# Tuning a minibinder against ForF

The target is the ForF protein from Sulfurihydrogenibium.

Target sequence: MELKEKLQKVQEKLENANINPDIDLEFFFFDENSNPLTKPYILVKYYPTETDVRESKIELSQSLLNEDVDNIVGFITFQIENFESEIDSVEFGGE

Starting binder: SYLNPYQMVRMKRLMRRIADKAKKEGIDNPAFDEQYRYVADMVKKGKKIDIEAFLRELESKVKDDPKAYSFFKRMVNKLRNLAN

Structure prediction before any mutation:
């Protein structure tokens, strides 16, 4: 599978899987000519309150990009869940 | 199902961000801003929205605009999840 097609499928699957109303994803995968970026990444924005936003950057390493689409999606999903849990732990006094 | 007051405030915030994102993506369709303003008015008046009726109305406003409809389809699950 070519990298462009792989990144398109990863973005589609992540957008469909992101059902949390308080999390927005911004995808930085392609340049203006629709070519894959050398260092693609996702910006995760978590809005726990009306005035508060927390951001995390998930970089897609070369070794990760060699994985299957579902493995890449699973890794990113796990990172998003960890980020949300970390923020929630601070607000609720941790685990 | 009808959203409770907490869900209504969350819906207003989510619709604001959706409308802003639509503009950033170059979507020239007023539906998202119109629906944000509708939700904001309902919050101000203490009224409740049936999420499925809201989604049907928003879909009807964008169904003939391929770019806006594609954007709606990306957001629909987040909106529906407000009722959970």
């Amino acid at each position: 599978m070519e990298l462009k097609e792989k990144l398109q499928k990863v973005q589609e699957k992540l957008e469909n899987a992101n059902i949390n109303p308080d999390i927005d994803l911004e995808f930085f995968f392609f340049d203006e000519n629709s070519n894959p970026l050398t260092k693609p990444y996702i910006l995760v924005k978590y809005y726990p309150t009306e005035t508060d936003v927390r951001e995390s950057k998930i970089e897609l390493s070369q070794s990760l990009l060699n994985e299957d689409v579902d493995n890449i999606v699973g890794f990113i999903t796990f990172q998003i869940e960890n980020f949300e849990s970390e923020i929630d732990s601070v607000e609720f006094g941790g685990e | 199902s009808y959203l409770n007051p907490y869900q209504m405030v969350r819906m207003k915030r989510l619709m604001r961000r959706i409308a802003d994102k639509a503009k950033k993506e170059g979507i020239d369709n007023p539906a998202f801003d119109e629906q944000y303003r509708y939700v904001a008015d309902m919050v101000k008046k203490g009224k409740k929205i049936d999420i499925e009726a809201f989604l049907r109305e928003l879909e009807s406003k964008v169904k003939d605009d391929p770019k806006a409809y594609s954007f709606f389809k990306r957001m629909v699950n987040k909106l529906r999840n407000l009722a959970n």

Nothing here comes from measurement; every structure and every outcome is predicted.

## Design 1: Arg13Lys/Leu82Asn

With Arg13Lys/Leu82Asn, predicted affinity decreases relative to the starting binder. Originally, Arg13 on the binder's helix 1 rests against target Glu50, and Leu82 on helix 4 against target Pro21. The variant cannot be placed reliably on the target. Polar asparagine may be a poor partner for the proline ring, but either substitution could be responsible. The starting binder remains the current lead.

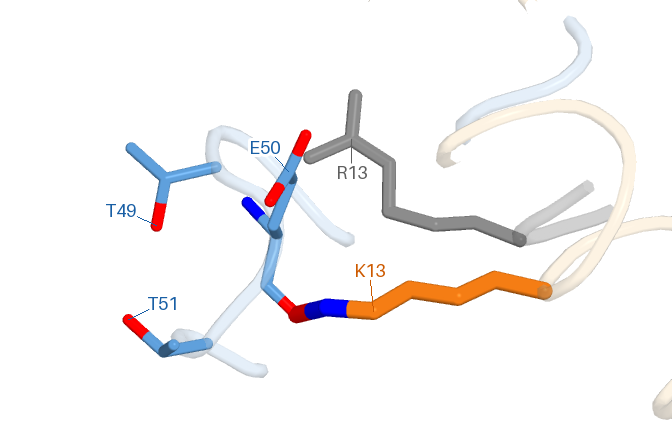
Arg13Lys beside target Thr49, Glu50 and Thr51, with the old side chain gray, the new one orange and target residues blue. Each close-up shows one of several predicted models, with close polar atoms joined by dashes; the text follows the consensus of the predictions, so the two can differ.

## Design 2: Tyr6Arg/Arg13His/Lys78Gln

Compared with the current lead, Tyr6Arg/Arg13His/Lys78Gln is predicted to bind worse. Binder Tyr6 has no consistent contact to lose, whereas Arg13 touches target Glu50. On helix 4, Lys78 lies along the target's Asn18 to Pro21 loop, hydrogen bonds to the Ile23 backbone and forms a salt bridge with Asp24. No dependable binding mode emerges to show which change matters, and the set is dropped.

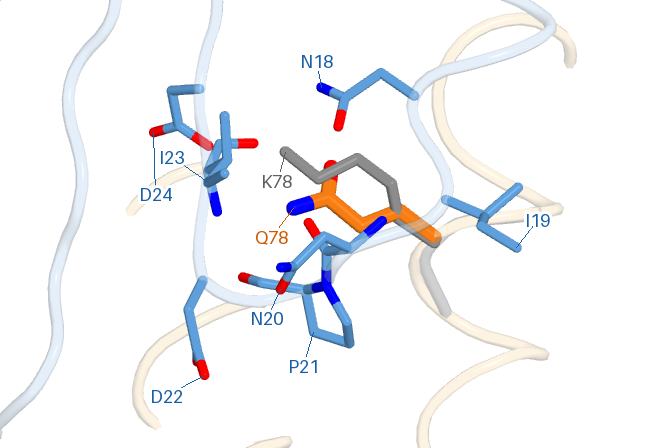
Lys78Gln, overlaid on the earlier design's pose, with target residues Asn18 through Asp24.

## Design 3: Lys12Arg/Met75Lys

The expected effect of Lys12Arg/Met75Lys on affinity is beneficial. Neither original residue engages the target consistently. Arg12, on helix 1, now forms a salt bridge with target Glu50, perhaps helped by arginine's longer reach, while Lys75 on helix 4 finds no regular partner.

Elsewhere, binder Arg10 gains a hydrogen bond to target Asn20, Arg13 a salt bridge to target Asp22, and Asn77 a hydrogen bond to the target's Asn16 backbone. Binder Leu14 and Lys78 lose some packing. Both substitutions carry forward.

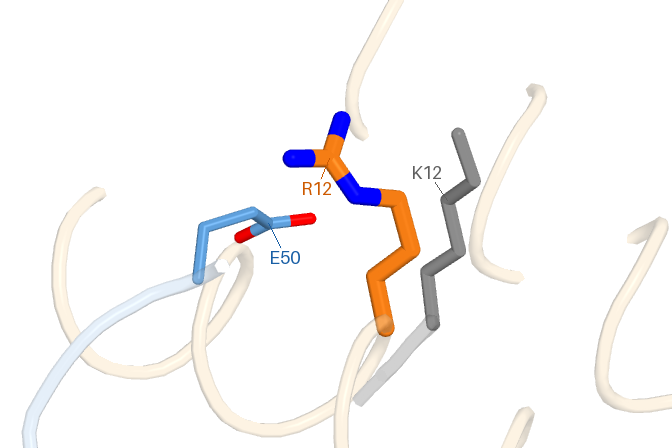
Lys12Arg with target Glu50.

## Design 4: Arg13Lys/Leu14Tyr

Modelled affinity falls sharply below the current lead's after Arg13Lys/Leu14Tyr. In the lead, Arg13 pairs with target Asp22 and Glu50, and Leu14 only grazes target Pro21. The variant has no convincing docked arrangement. Lysine preserves the charge, so its different geometry or the bulk of tyrosine may be the trouble. Neither is kept.

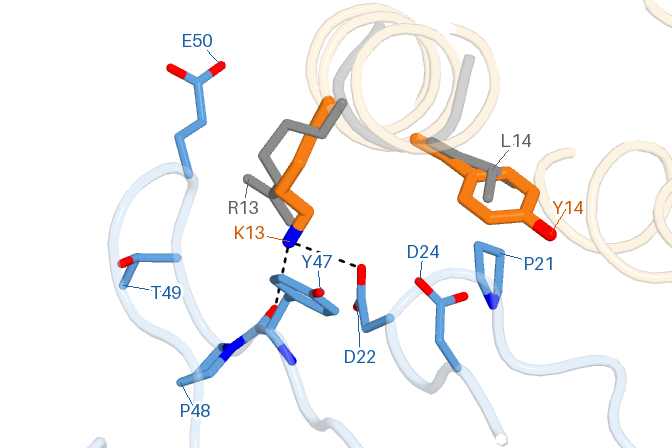
Arg13Lys/Leu14Tyr near target Pro21, Asp22, Tyr47 and Glu50.

## Design 5: Arg10Thr/Arg74Asn/Asn81Asp

Set against the current lead, Arg10Thr/Arg74Asn/Asn81Asp has far worse computed binding. Beforehand, binder Arg10 bonds with target Asn20 and Asp22, Arg74 leans on target Glu15, and Asn81 contacts target Asn18 and Pro21. Afterward, the binder's placement is uncertain. Removing positive charges and adding a carboxylate plausibly works against this acidic surface, and the lead stands.

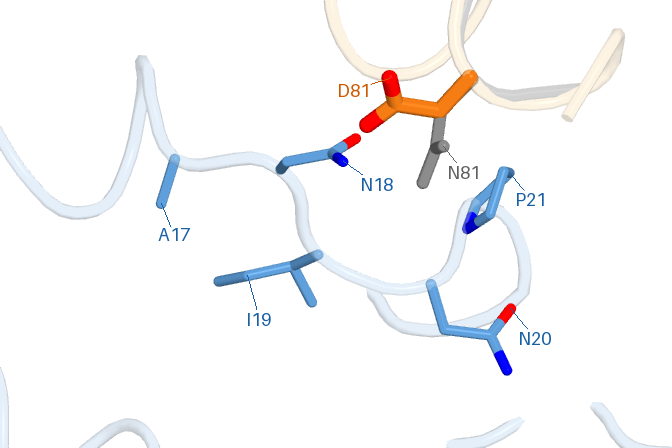
Asn81Asp, overlaid on the earlier design's pose, with target Ala17 through Pro21.

## Design 6: Arg74Phe/Asn77His

For Arg74Phe/Asn77His, the predicted effect on affinity is detrimental. On helix 4, Phe74 still packs against target Glu15. His77 keeps the hydrogen bond to the target's Asn16 backbone and adds others to its Ala17 backbone and to Asn18. These richer contacts do not explain the decline, although losing a positive charge beside a glutamate might. The pair is discarded.

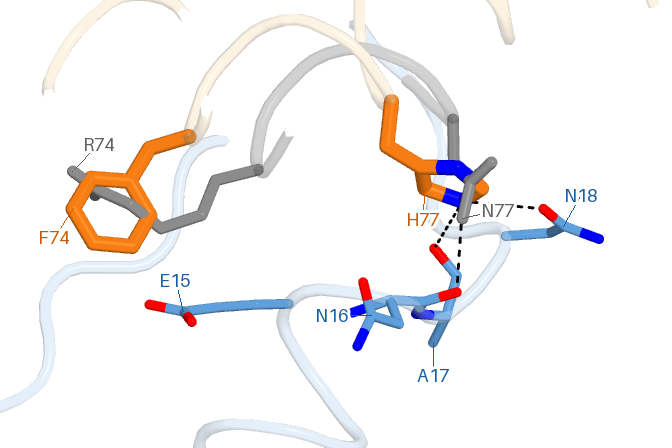
Arg74Phe/Asn77His with target Glu15 through Asn18.

## Design 7: Arg12Gln/Leu82Tyr

Following Arg12Gln/Leu82Tyr, expected affinity decreases greatly, so the current lead stays. Neutral glutamine cannot reproduce binder Arg12's salt bridge to target Glu50, and tyrosine may be too large for the place where Leu82 meets target Pro21. Both ideas are inferences, since the variant yields no trustworthy complex.

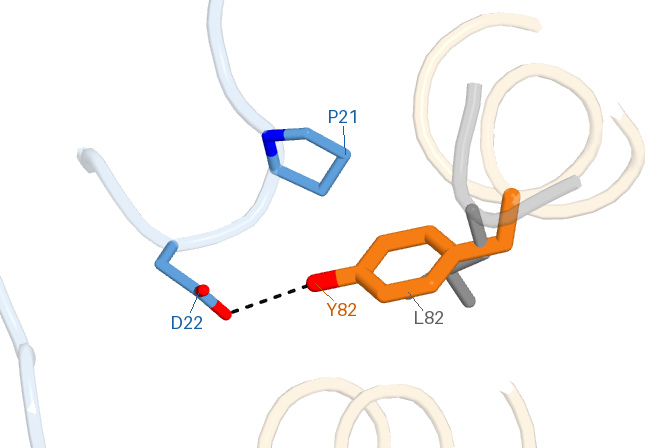
Leu82Tyr beside target Pro21 and Asp22.

## Design 8: Asn77Phe/Lys78Val/Leu82Ile

The Asn77Phe/Lys78Val/Leu82Ile variant is predicted to bind far worse than the current lead and is set aside. Its position on the target is unresolved, but the new side chains cannot make the hydrogen bonds that binder Asn77 and Lys78 offer the target backbone at Asn16 and Ile23. Valine and isoleucine are also beta-branched, which could weaken helix 4.

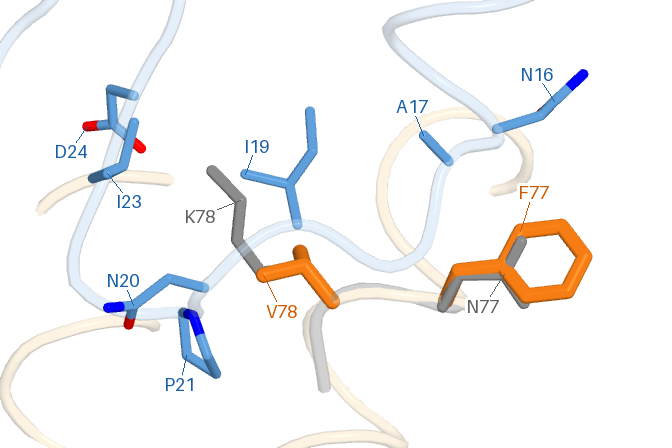
Asn77Phe/Lys78Val near target Asn16, Pro21, Ile23 and Asp24.

## Design 9: Arg13Lys/Arg17Tyr

The modelled effect of Arg13Lys/Arg17Tyr on affinity is strongly detrimental. In the current lead, Arg17 on helix 1 hydrogen bonds to the target's Pro21 backbone, pairs with its Asp24 and lies against its Tyr47. The variant settles into no clear pose. Tyrosine's inability to form that salt bridge is a reasonable suspect, though Arg13Lys may contribute. The lead is unchanged.

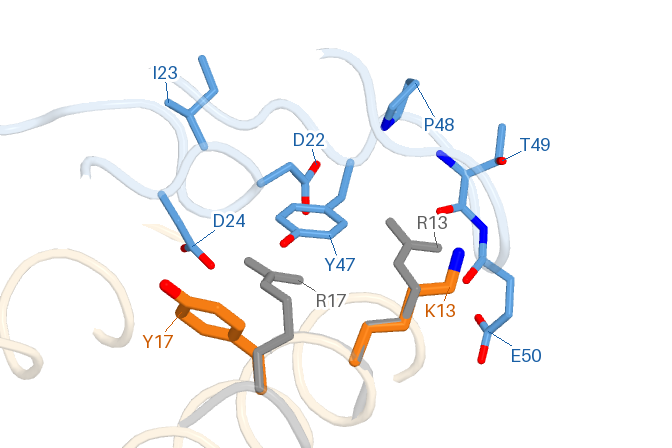
Arg13Lys/Arg17Tyr, overlaid on the earlier design's pose, near target Asp22, Asp24, Tyr47 and Glu50.

## Design 10: Lys78Ile

Predicted affinity drops far below the current lead's with Lys78Ile alone, so it is not kept. Binder Lys78 packs against target Pro21 while its amine engages the target's Ile23 backbone and Asp24. Isoleucine offers only hydrocarbon, and no reliable complex is found. This isolated substitution suggests that the site needs a flexible side chain with a polar tip.

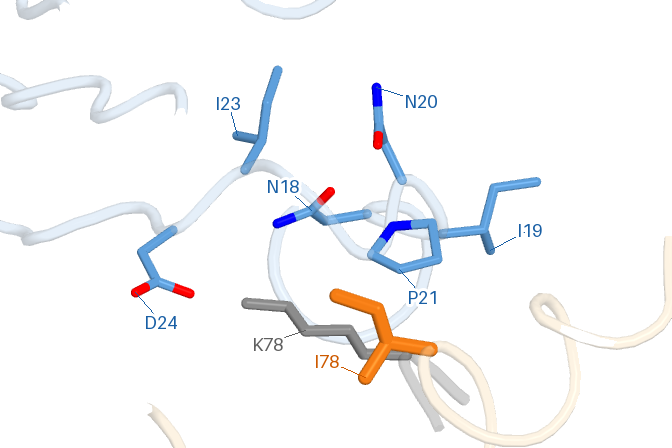
Lys78Ile with target Asn18 through Pro21, Ile23 and Asp24.

## Design 11: Arg17Met/Lys78Ile

Against the current lead, the computed binding of Arg17Met/Lys78Ile is far worse. Binder Arg17 and Lys78 converge on target Asp24 from different helices, and these replacements remove the charge from each. The binding mode becomes uncertain and the pair is dropped. Because Lys78Ile is so damaging alone, this says little about methionine.

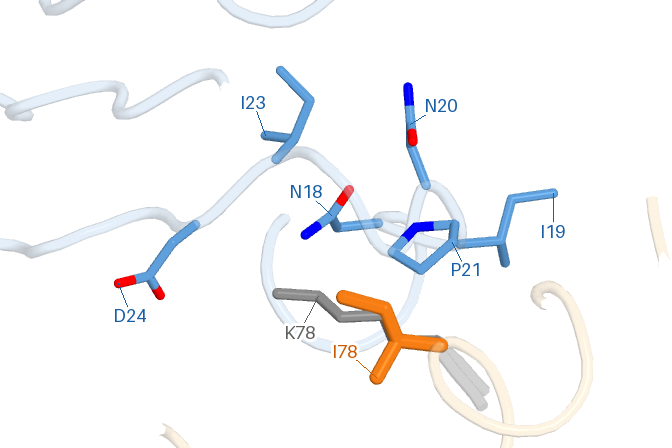
Lys78Ile near target Asn20, Pro21, Ile23 and Asp24.

## Design 12: Arg10Tyr/Arg74Tyr

Arg10Tyr/Arg74Tyr is expected to be highly detrimental to affinity, leaving the current lead in place. It removes binder Arg10's salt bridge with target Asp22 and the arginine beside target Glu15. The tyrosines' contacts cannot be assigned with confidence, but neutral rings probably complement these carboxylates less well.

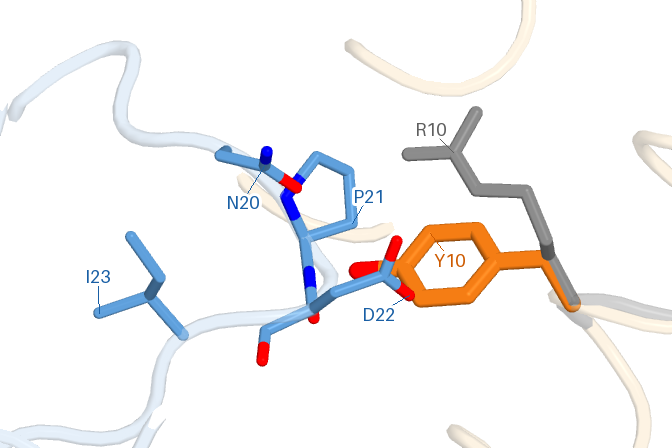
Arg10Tyr, overlaid on the earlier design's pose, with target Asn20 through Ile23.

## Design 13: Arg12Glu/Leu14Ala/Lys78Arg

After Arg12Glu/Leu14Ala/Lys78Arg, modelled affinity decreases steeply from that of the current lead, which is retained. No well-defined complex results. Reversing the charge at binder position 12 could turn attraction to target Glu50 into repulsion. Alanine also trims a residue that only brushes target Pro21, and arginine may fit poorly where lysine reaches target Ile23 and Asp24. These effects cannot be separated.

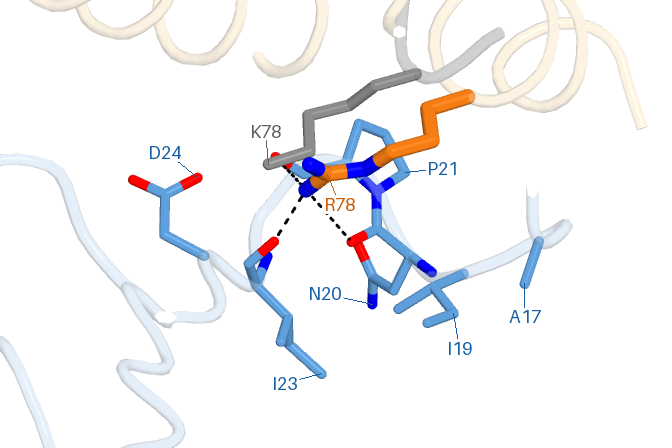
Lys78Arg near target Ile19, Pro21, Ile23 and Asp24.

## Design 14: Arg13His

Compared with the current lead, Arg13His is predicted to bind better and carries forward. Arginine's salt bridges to target Asp22 and Glu50 give way to histidine packing against target Tyr47 and Glu50. Binder Leu14 regains target Pro21 and Lys78 regains target Ile19, while Arg10 and Asn77 lose their hydrogen bonds to target Asn20 and Asn16.

A compact ring may suit this spot better than salt bridges, which cost desolvation. The same substitution appears in design 2, a reminder that a group's result need not apply to each member.

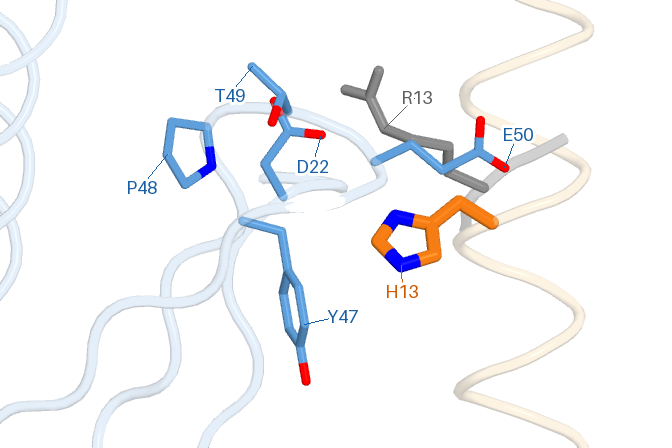
Arg13His with target Asp22 and Tyr47 through Glu50.

## Design 15: Leu55Ile/Phe71Leu/Lys78Gln

The computed effect of Leu55Ile/Phe71Leu/Lys78Gln on affinity is beneficial, making this the current lead. Gln78 gives up lysine's salt bridge but lies along target Asn18 to Pro21, hydrogen bonding to the target backbone at Asn20 as well as Ile23. Binder Lys75 takes over the pairing with target Asp24, and Arg74 packs against target Glu15.

Design 2 lacks Lys75, which might partly explain why Lys78Gln fares differently there. Binder positions 55 (helix 3) and 71 (helix 4) make no lasting target contact before or after, but could contribute indirectly.

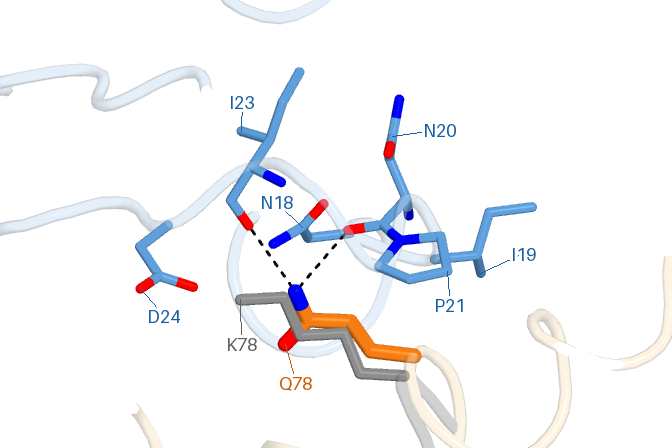
Lys78Gln with target Asn18 through Pro21, Ile23 and Asp24.

## Design 16: His13Phe/Arg74Gln

With His13Phe/Arg74Gln, expected affinity decreases relative to the current lead. Binder Phe13 still meets target Tyr47 and Glu50, and Gln74 still meets target Glu15, so the contacts offer no explanation. Histidine's polarity or arginine's charge may matter beyond packing. Neither substitution is adopted.

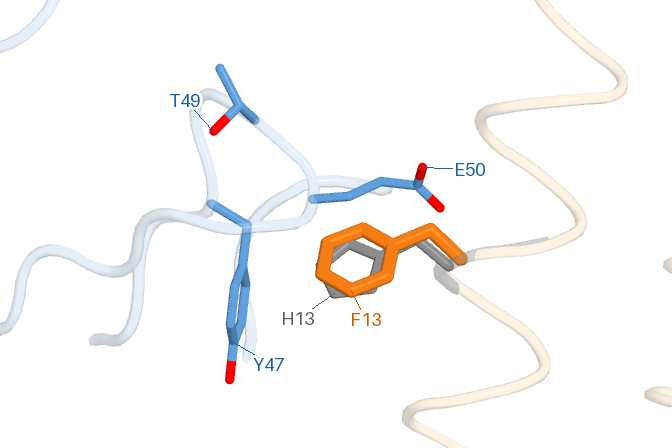
His13Phe beside target Tyr47, Thr49 and Glu50.

## Design 17: Val9Arg/Asn77Gln

The Val9Arg/Asn77Gln variant has better predicted binding than the current lead and replaces it. On helix 1, Arg9 only skims target Glu50, as valine does, though its charge may help at a distance. The longer Gln77 turns a glancing contact with target Asn16 into packing.

Binder Gln78 gains hydrogen bonds to the target's Pro21 backbone and Asp24, and Arg10 recovers its bond to target Asn20. The salt bridge from binder Lys75 disappears, along with some packing by Leu14 and Gln78. Neither substitution can be credited alone.

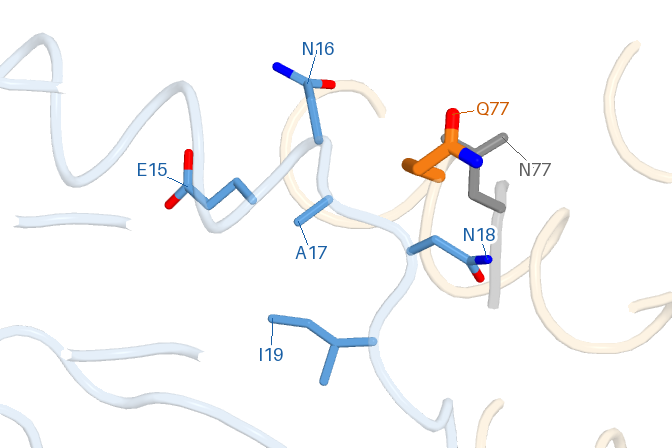
Asn77Gln with target Glu15 through Ile19.

## Design 18: Arg10Phe/Leu82Ile/Asn84Tyr

For Arg10Phe/Leu82Ile/Asn84Tyr, the predicted effect on affinity is severely detrimental. In the current lead, Arg10 bonds with target Asn20 and Asp22, Leu82 rests on target Pro21, and the terminal Asn84 hydrogen bonds to target Asn18. The variant has no credible placement, possibly because aromatic rings cannot replace those polar interactions. The lead holds.

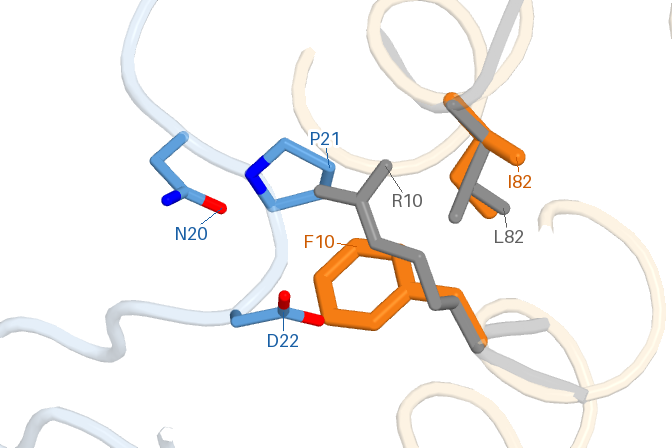
Arg10Phe/Leu82Ile, overlaid on the earlier design's pose, with target Asn20, Pro21 and Asp22.

## The best design and what ForF wants

Design 17 is the best overall, with far better predicted binding than the start. It carries Val9Arg/Lys12Arg/Arg13His/Leu55Ile/Phe71Leu/Met75Lys/Asn77Gln/Lys78Gln.

Final binder: SYLNPYQMRRMRHLMRRIADKAKKEGIDNPAFDEQYRYVADMVKKGKKIDIEAFIRELESKVKDDPKAYSLFKRKVQQLRNLAN

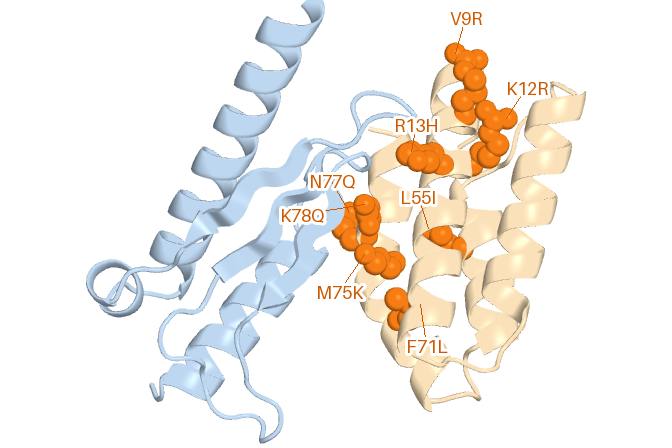
The final complex, with the target pale blue, the binder pale orange and side chains that differ from the start as orange spheres.

On the binder's helix 1, the predictions favor arginines facing the target's acids: Arg10 at Asp22, Arg12 at Glu50 and Arg17 at Asp24. Binder position 13 does better with histidine, packed against target Tyr47 and Glu50, and this is the only gain traced to a single substitution.

On helix 4, they favor Arg74 beside target Glu15, Leu82 against target Pro21, and amide side chains along the target's loop: Gln77, Gln78 and Asn81, followed by the terminal Asn84. Position 78 appears to need a slender hydrogen bond donor that reaches the target's Ile23 backbone, either lysine or, in suitable surroundings, glutamine.

The predictions most directly disfavor isoleucine at binder position 78. On the weaker evidence of combined substitutions, they also argue against adding acids at the interface, replacing Leu82, or trading Arg10, Arg17 or Arg74 for aromatic or other neutral side chains.